# Fitting a minibinder to bacterial ADP-ribose pyrophosphatase

How can one small protein cover both oil and charge? This site on bacterial ADP-ribose pyrophosphatase sets a hydrophobic helix beside loops bearing charged groups, which are costly to bury without partners. All structures and binding verdicts here come from computation, not experiment.

Target sequence: MGRVWHFIKSVMGIIFRHPVTGVTIIPLLADGTIVLIRRRDTGKWALPGGMVDWGEDIFNTAQRELKEETGLNLVSLGRLVGVYSSFERDPRIHSISLLIEVTAAGNFQIKDTLEVSEVRAFSVETLPLGNLSHDNDRQLEDYLRGATVVA

Starting binder: SLEEFFEDFPEKNLSKEDRKLFKKVDKFLEKEFEKQGLSKFFRRMKKNYPVHFFILKLAVLYYLKNQ

In silico complex, binder last:
Amino acid sequence: MGRVWHFIKSVMGIIFRHPVTGVTIIPLLADGTIVLIRRRDTGKWALPGGMVDWGEDIFNTAQRELKEETGLNLVSLGRLVGVYSSFERDPRIHSISLLIEVTAAGNFQIKDTLEVSEVRAFSVETLPLGNLSHDNDRQLEDYLRGATVVA
Amino acid sequence: SLEEFFEDFPEKNLSKEDRKLFKKVDKFLEKEFEKQGLSKFFRRMKKNYPVHFFILKLAVLYYLKNQ
């Protein structure tokens, strides 16, 4: 079991000699709450997001991922919070992620039910900081302090 | 069309037996990536990086055949 995954990971490290591009989204509702998704595999909260598909711009990716993971519609782009590119961000694959604030509206609906177990809005005061997925704690902390980050 | 040509390339040049094995390897890989929390990445890799995915399948088939 572990031997075959080790081999797979080794092959992935050889063929992915180029970082993949992703988008991470801070979705604001009109009431100022921030929407997070709950990962089914870990039970941890995460910012919505995903890989940029061939032919998409960042807006297209953000719109698609928001809809797929939360059911929300992207109303407008907000600020670019930063670019998170450190090799150590994910030991499984090297990615460069753009963290973008958006305004969103609509009703929650999970279309990616295999990977997302829950969608919930949090006030800034109730965010589950300290236990978010990947580098989302840092990303949210950077956002909340008003920073523009290159990391 | 050109797009139709590349949708199944290079697998269209495999024997019938090897194409059947590649479908089994596809399912095997799907399960392995799921165990690692990478199901979404796996789907996007198949869509966005079909040559990478083919190379990965070849490597895994070679690994399994040489056990």

Each step alters the incumbent, the best binder so far. Substitutions carry forward only when their variant becomes the incumbent.

## G37P, L38I, Y49F

Binder Gly37 hydrogen-bonds to target Arg39, Leu38 meets target Trp5 and Arg92, and Tyr49 covers target Phe16, His18 and Met51. What do G37P, L38I and Y49F do?

They are predicted to impair binding severely, and no reliable pose emerges. Proline may distort the binder's loop, but its effect is not isolated.

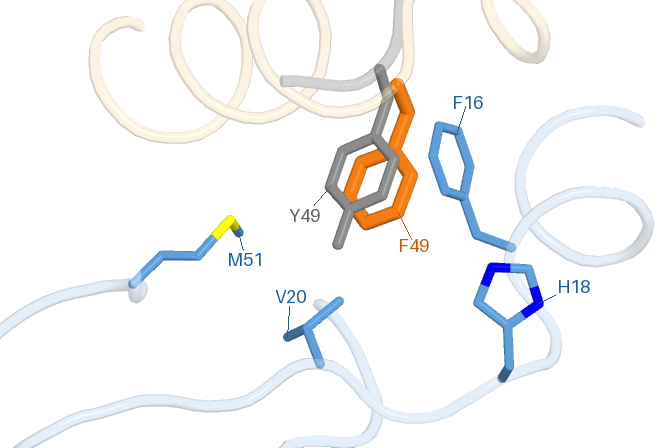
Y49F, old side chain gray and new orange, with target Phe16, His18 and Met51 in blue. Throughout, dashed lines are the polar contacts of just the one model drawn; the text follows the consensus of the predictions, so the two can differ.

## E32D, F41Y

Binder Glu32 touches target Ile8, while Phe41 nestles among target Met12, Phe16, Met51 and Ile93. How do E32D and F41Y fare?

The variant is far inferior by the score and cannot be placed confidently. A hydroxyl may be costly in that oily pocket, although shortening Glu32 could also matter.

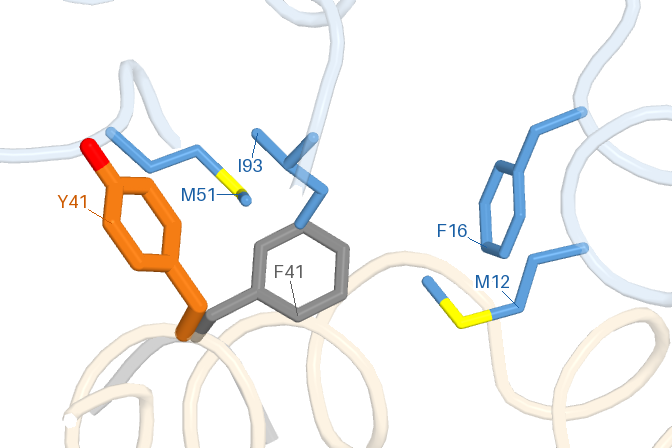
F41Y with target Met12, Phe16, Met51 and Ile93.

## L56F, A59F, Y63F

On binder helix 4, Leu56, Ala59 and Tyr63 together cover target Val4, Phe7, Val11 and Met12. What follows from L56F, A59F and Y63F?

The result is inferior by the score. Phe56 adds target Phe16, Phe59 trades target Phe7 for Ile15, and Phe63 loses target Val4. Binder Phe41 also leaves target Met12, suggesting that the bulk displaces neighboring packing.

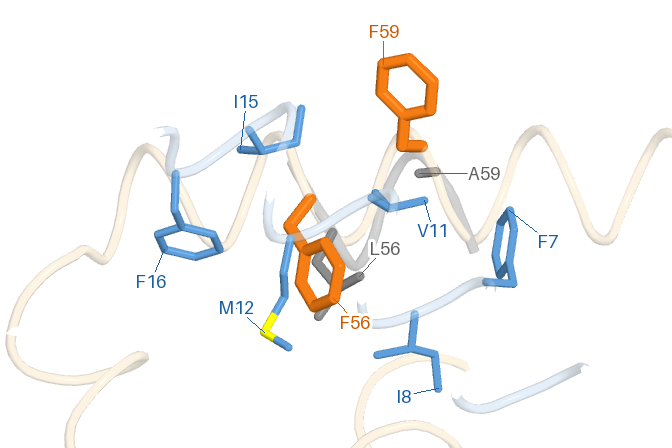
L56F and A59F with target Phe7, Val11, Ile15 and Phe16.

## Q36R, R44H

Binder Gln36 contacts target Trp5 and Arg92. Arg44 touches target Met51 and pairs with Asp53 and Glu65, near target Arg64. How do Q36R and R44H compare?

The pair is superior by the score and enters the incumbent. Arg36 keeps glutamine's contacts, while His44 retains target Met51 and hydrogen-bonds to Asp53. Largely neutral histidine plausibly relieves repulsion from target Arg64.

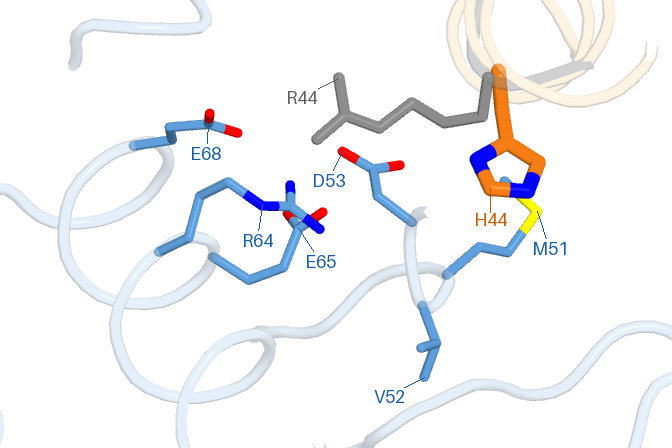
R44H with target Met51, Asp53, Arg64 and Glu65.

## R36L, N48D, H52R

Binder Arg36 meets target Trp5 and Arg92, Asn48 hydrogen-bonds to target Asp53 and Trp54, and His52 engages target Ile15, Phe16 and His18. What about R36L, N48D and H52R?

Predicted binding is greatly impaired. Leu36 preserves its contacts, but Arg52 loses the bond to target His18. Asp48 now faces target Asp53, making charge repulsion a likely cause.

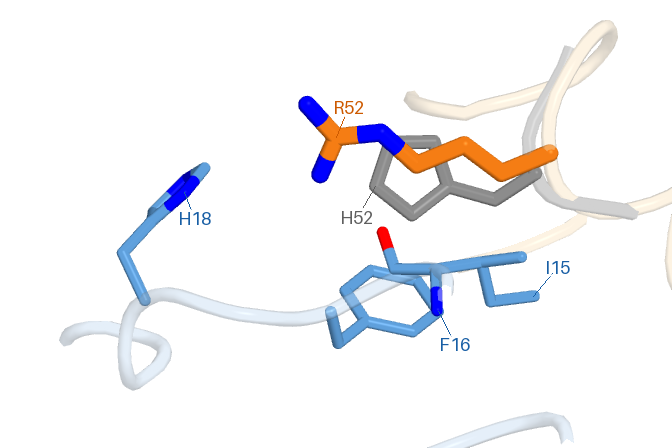
H52R with target Ile15, Phe16 and His18.

## K40W, Y49W, Y63G

Binder Lys40 forms salt bridges with target Glu65 and Glu69. Tyr49 covers target Phe16 and His18, and Tyr63 covers target Val4 and Phe7. What happens with K40W, Y49W and Y63G?

This variant is far inferior by the score, with no dependable pose. The tryptophans may crowd the interface, while glycine removes packing surface and tends to destabilize helices.

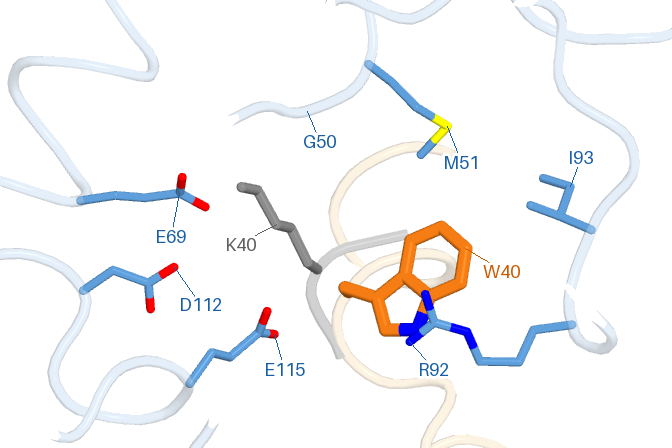
K40W with target Met51, Glu69 and Glu115.

## S39T, R43K, Y49L

Binder Ser39 grazes target Glu115, Arg43 pairs with target Asp112 and Glu115, and Tyr49 meets target Phe16 and His18. Where do S39T, R43K and Y49L lead?

They are predicted to impair binding. Thr39 settles against target Glu115, but Lys43 holds neither salt bridge and Leu49 loses target His18. Charge alone apparently cannot replace arginine's reach and forked tip.

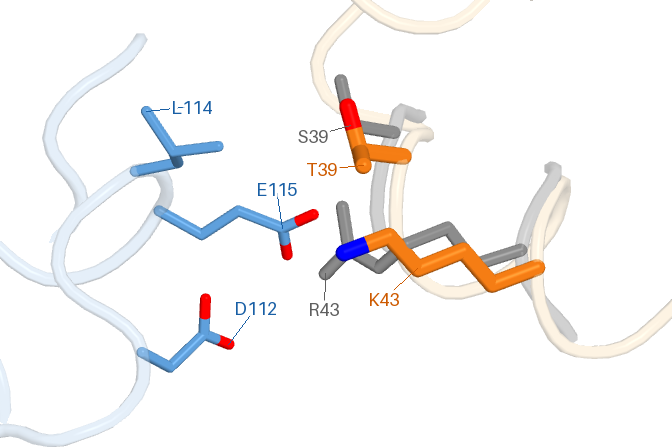
R43K and S39T with target Asp112, Leu114 and Glu115.

## F28M, G37T, M45Q

Binder Phe28 touches target Val4, Gly37 hydrogen-bonds to target Arg39 and Arg92, and Met45 rests on target Met12 and Phe16. How do F28M, G37T and M45Q perform?

By the score, they are much inferior. Met28 keeps its contact, Thr37 trades target Arg39 for Asp41, and Gln45 loses target Met12. A perturbed loop and a polar group on oily surface could both contribute.

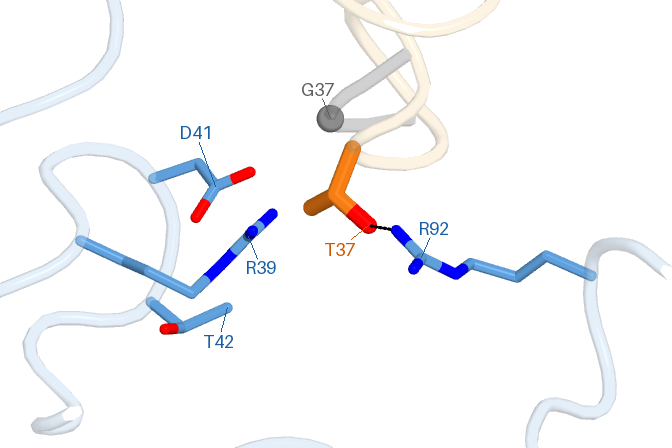
G37T with target Arg39, Asp41 and Arg92.

## F41Q, R43F

Binder Phe41 occupies the hydrophobic pocket, and Arg43 pairs with target Asp112 and Glu115. What comes of F41Q and R43F?

They are predicted to impair binding sharply, leaving no trustworthy pose. Both seem mismatched, offering an amide to oily residues and an oily ring to acids.

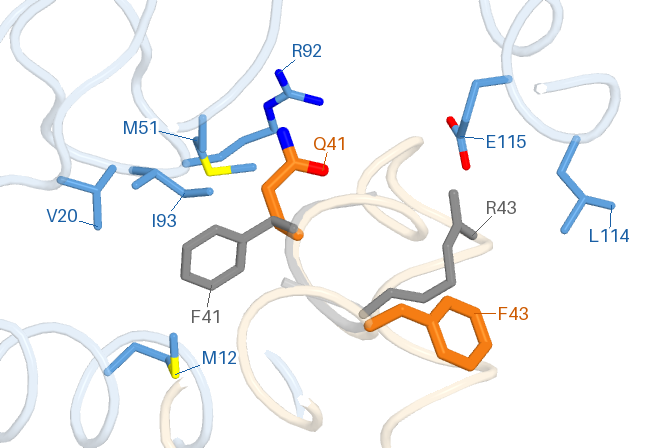
F41Q and R43F laid onto the incumbent's pose, with target Met12, Met51, Ile93 and Glu115.

## K40Q, F41M, V60M

Binder Lys40 pairs with target Glu65 and Glu69, Phe41 fills the pocket, and Val60 skims target Phe7 and Ile8. What do K40Q, F41M and V60M bring?

The design is far inferior by the score. Met60 packs more fully, but Gln40 forms no salt bridges and Met41 loses target Met12 and Phe16. Flexible methionine probably fills the pocket less well than a ring.

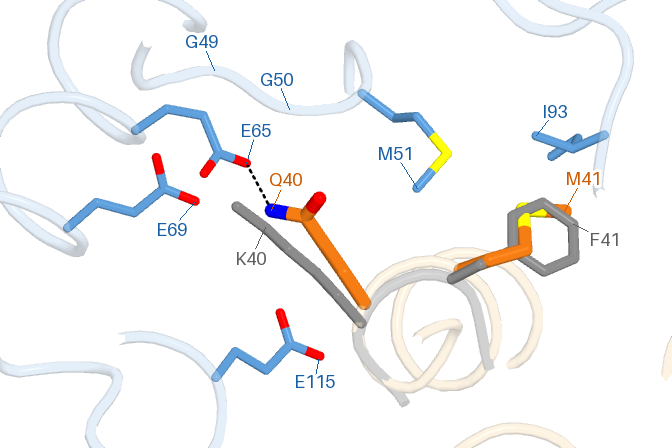
K40Q and F41M with target Met51, Glu65, Glu69 and Ile93.

## F33M, R36Q, Y49N

Binder Phe33 spans target Trp5, Ile8 and Met12, Arg36 meets target Trp5 and Arg92, and Tyr49 covers target Phe16 and His18. How do F33M, R36Q and Y49N rank?

They are inferior by the score. Gln36 preserves its contacts, but Met33 keeps only target Met12, and Asn49 only target Phe16. Lost aromatic surface is the likely cost.

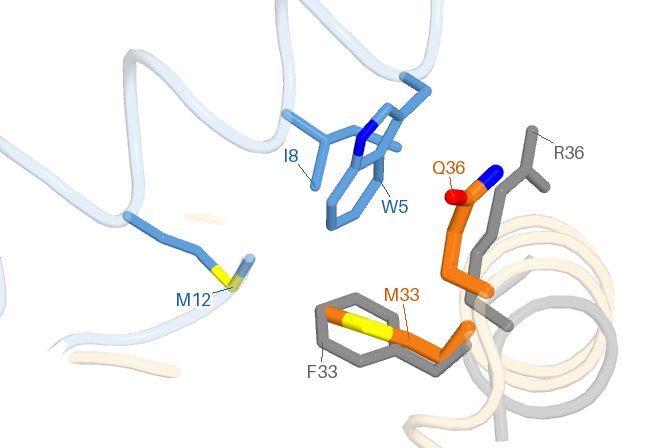
F33M and R36Q with target Trp5, Ile8 and Met12.

## R36Q, K40S, H52R

Binder Arg36 contacts target Trp5 and Arg92, Lys40 bridges target Glu65 and Glu69, and His52 engages target Ile15, Phe16 and His18. What results from R36Q, K40S and H52R?

They are predicted to improve binding, and this variant becomes the incumbent. Gln36 keeps only target Trp5, Ser40 gives up the salt bridges, and Arg52 retains histidine's partners. The contacts do not explain the gain; perhaps stripping water from lysine costs more than its bridges repay.

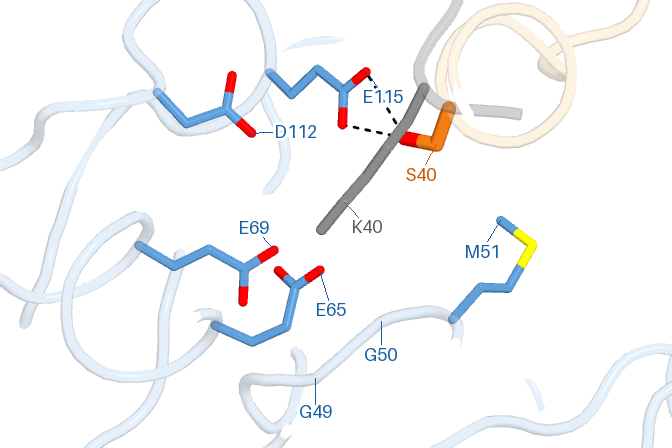
K40S with target Met51, Glu65, Glu69 and Glu115.

## L29M, R43Q, L56R

Binder Leu29 touches target Ile8, Arg43 pairs with target Glu115, and Leu56 lies against target Val11 and Met12. What is the effect of L29M, R43Q and L56R?

The variant is far inferior by the score, its placement uncertain. Arg56 would put charge on the hydrophobic helix, and Gln43 cannot form a salt bridge.

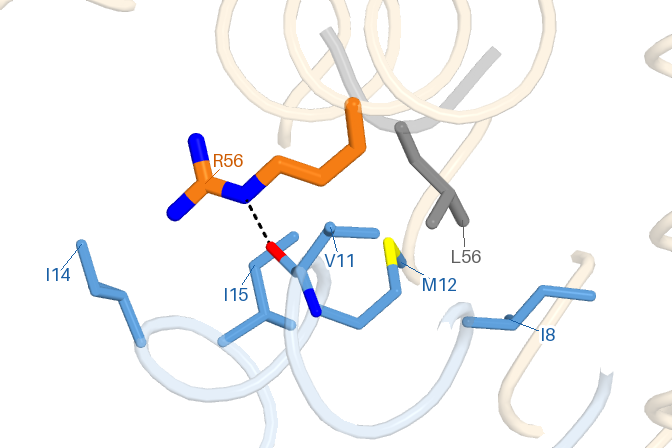
L56R with target Ile8, Val11, Met12 and Ile15.

## S40E, F41D, R43K

Binder Ser40 brushes target Met51 and Glu115, Phe41 fills the pocket, and Arg43 holds target Glu115. How do S40E, F41D and R43K fare?

Predicted binding is heavily impaired, and no convincing pose appears. Asp41 would bury a charge, while Glu40 may repel the target's acids.

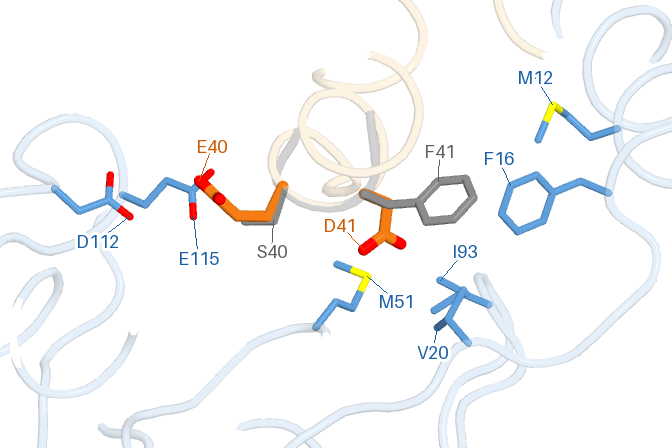
F41D and S40E laid onto the incumbent's pose, with target Phe16, Met51, Ile93 and Glu115.

## P10L, M45F, L61F

Binder Met45 now touches only target Met12, while binder Pro10 and Leu61 make no lasting target contact. What do P10L, M45F and L61F change?

The variant is superior by the score and becomes the incumbent. Phe45 reaches both target Met12 and Phe16, plausibly filling out the oily patch. Binder Leu10 and Phe61 stay off the interface but could help the fold.

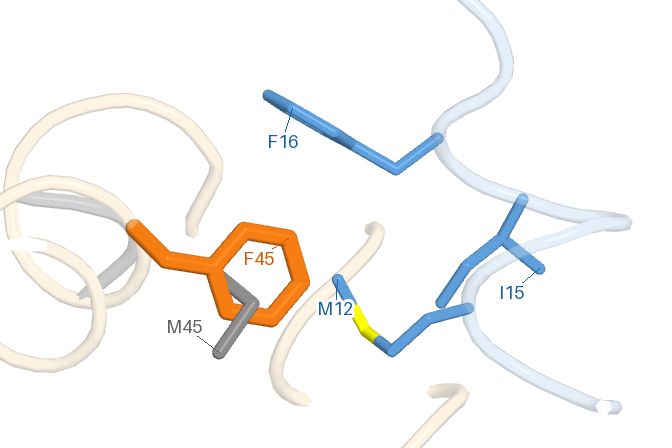
M45F with target Met12, Ile15 and Phe16.

## F33Y, Q36L

Binder Phe33 rests on target Trp5 and Ile8, and Gln36 also touches target Trp5. What follows from F33Y and Q36L?

The variant is about level by the score, so the incumbent stays. Both positions keep their packing, and Leu36 adds a backbone hydrogen bond to target Arg92. This region appears tolerant.

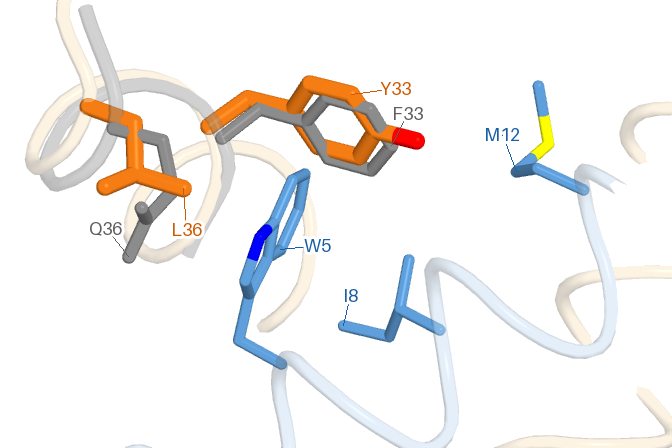
F33Y and Q36L with target Trp5, Ile8 and Met12.

## What this target wants

The best design carries P10L, K40S, R44H, M45F, H52R and L61F. It is far superior to the start by the score, with a confidently predicted interface.

Final binder: SLEEFFEDFLEKNLSKEDRKLFKKVDKFLEKEFEKQGLSSFFRHFKKNYPVRFFILKLAVFYYLKNQ

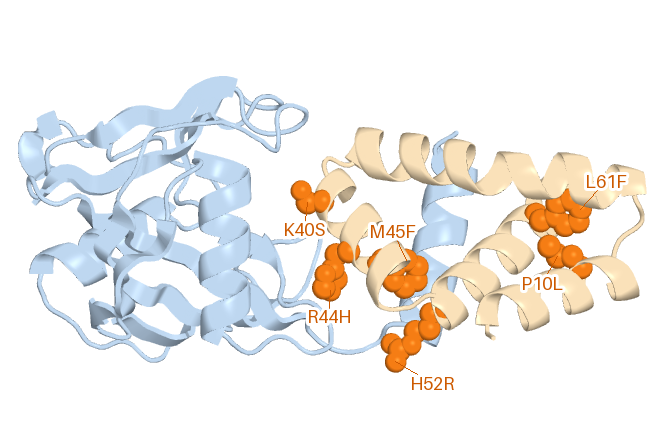
The final complex, target pale blue and binder pale orange, with side chains that differ from the start as orange spheres.

Because substitutions come in groups, individual preferences are inferred. The predictions favor a hydrophobic center, with binder Phe41 and Phe45 against target Met12 and Phe16. Around it, they favor aromatic rings at binder positions 33 and 49, compact nonpolar Leu56 and Ala59 along the target helix, and glycine at loop position 37.

At the polar rim, they favor binder Arg43 against target Glu115, neutral binder His44 and Asn48 beside target Asp53, and a hydrogen-bond donor at binder position 52 for the backbone of target Ile15. Binder position 36 accepts varied side chains, and a small serine suffices at 40.

They disfavor replacing binder Phe41, placing charged or polar groups on the oily surface, crowding helix 4's contact face with rings, and setting an acid beside target Asp53.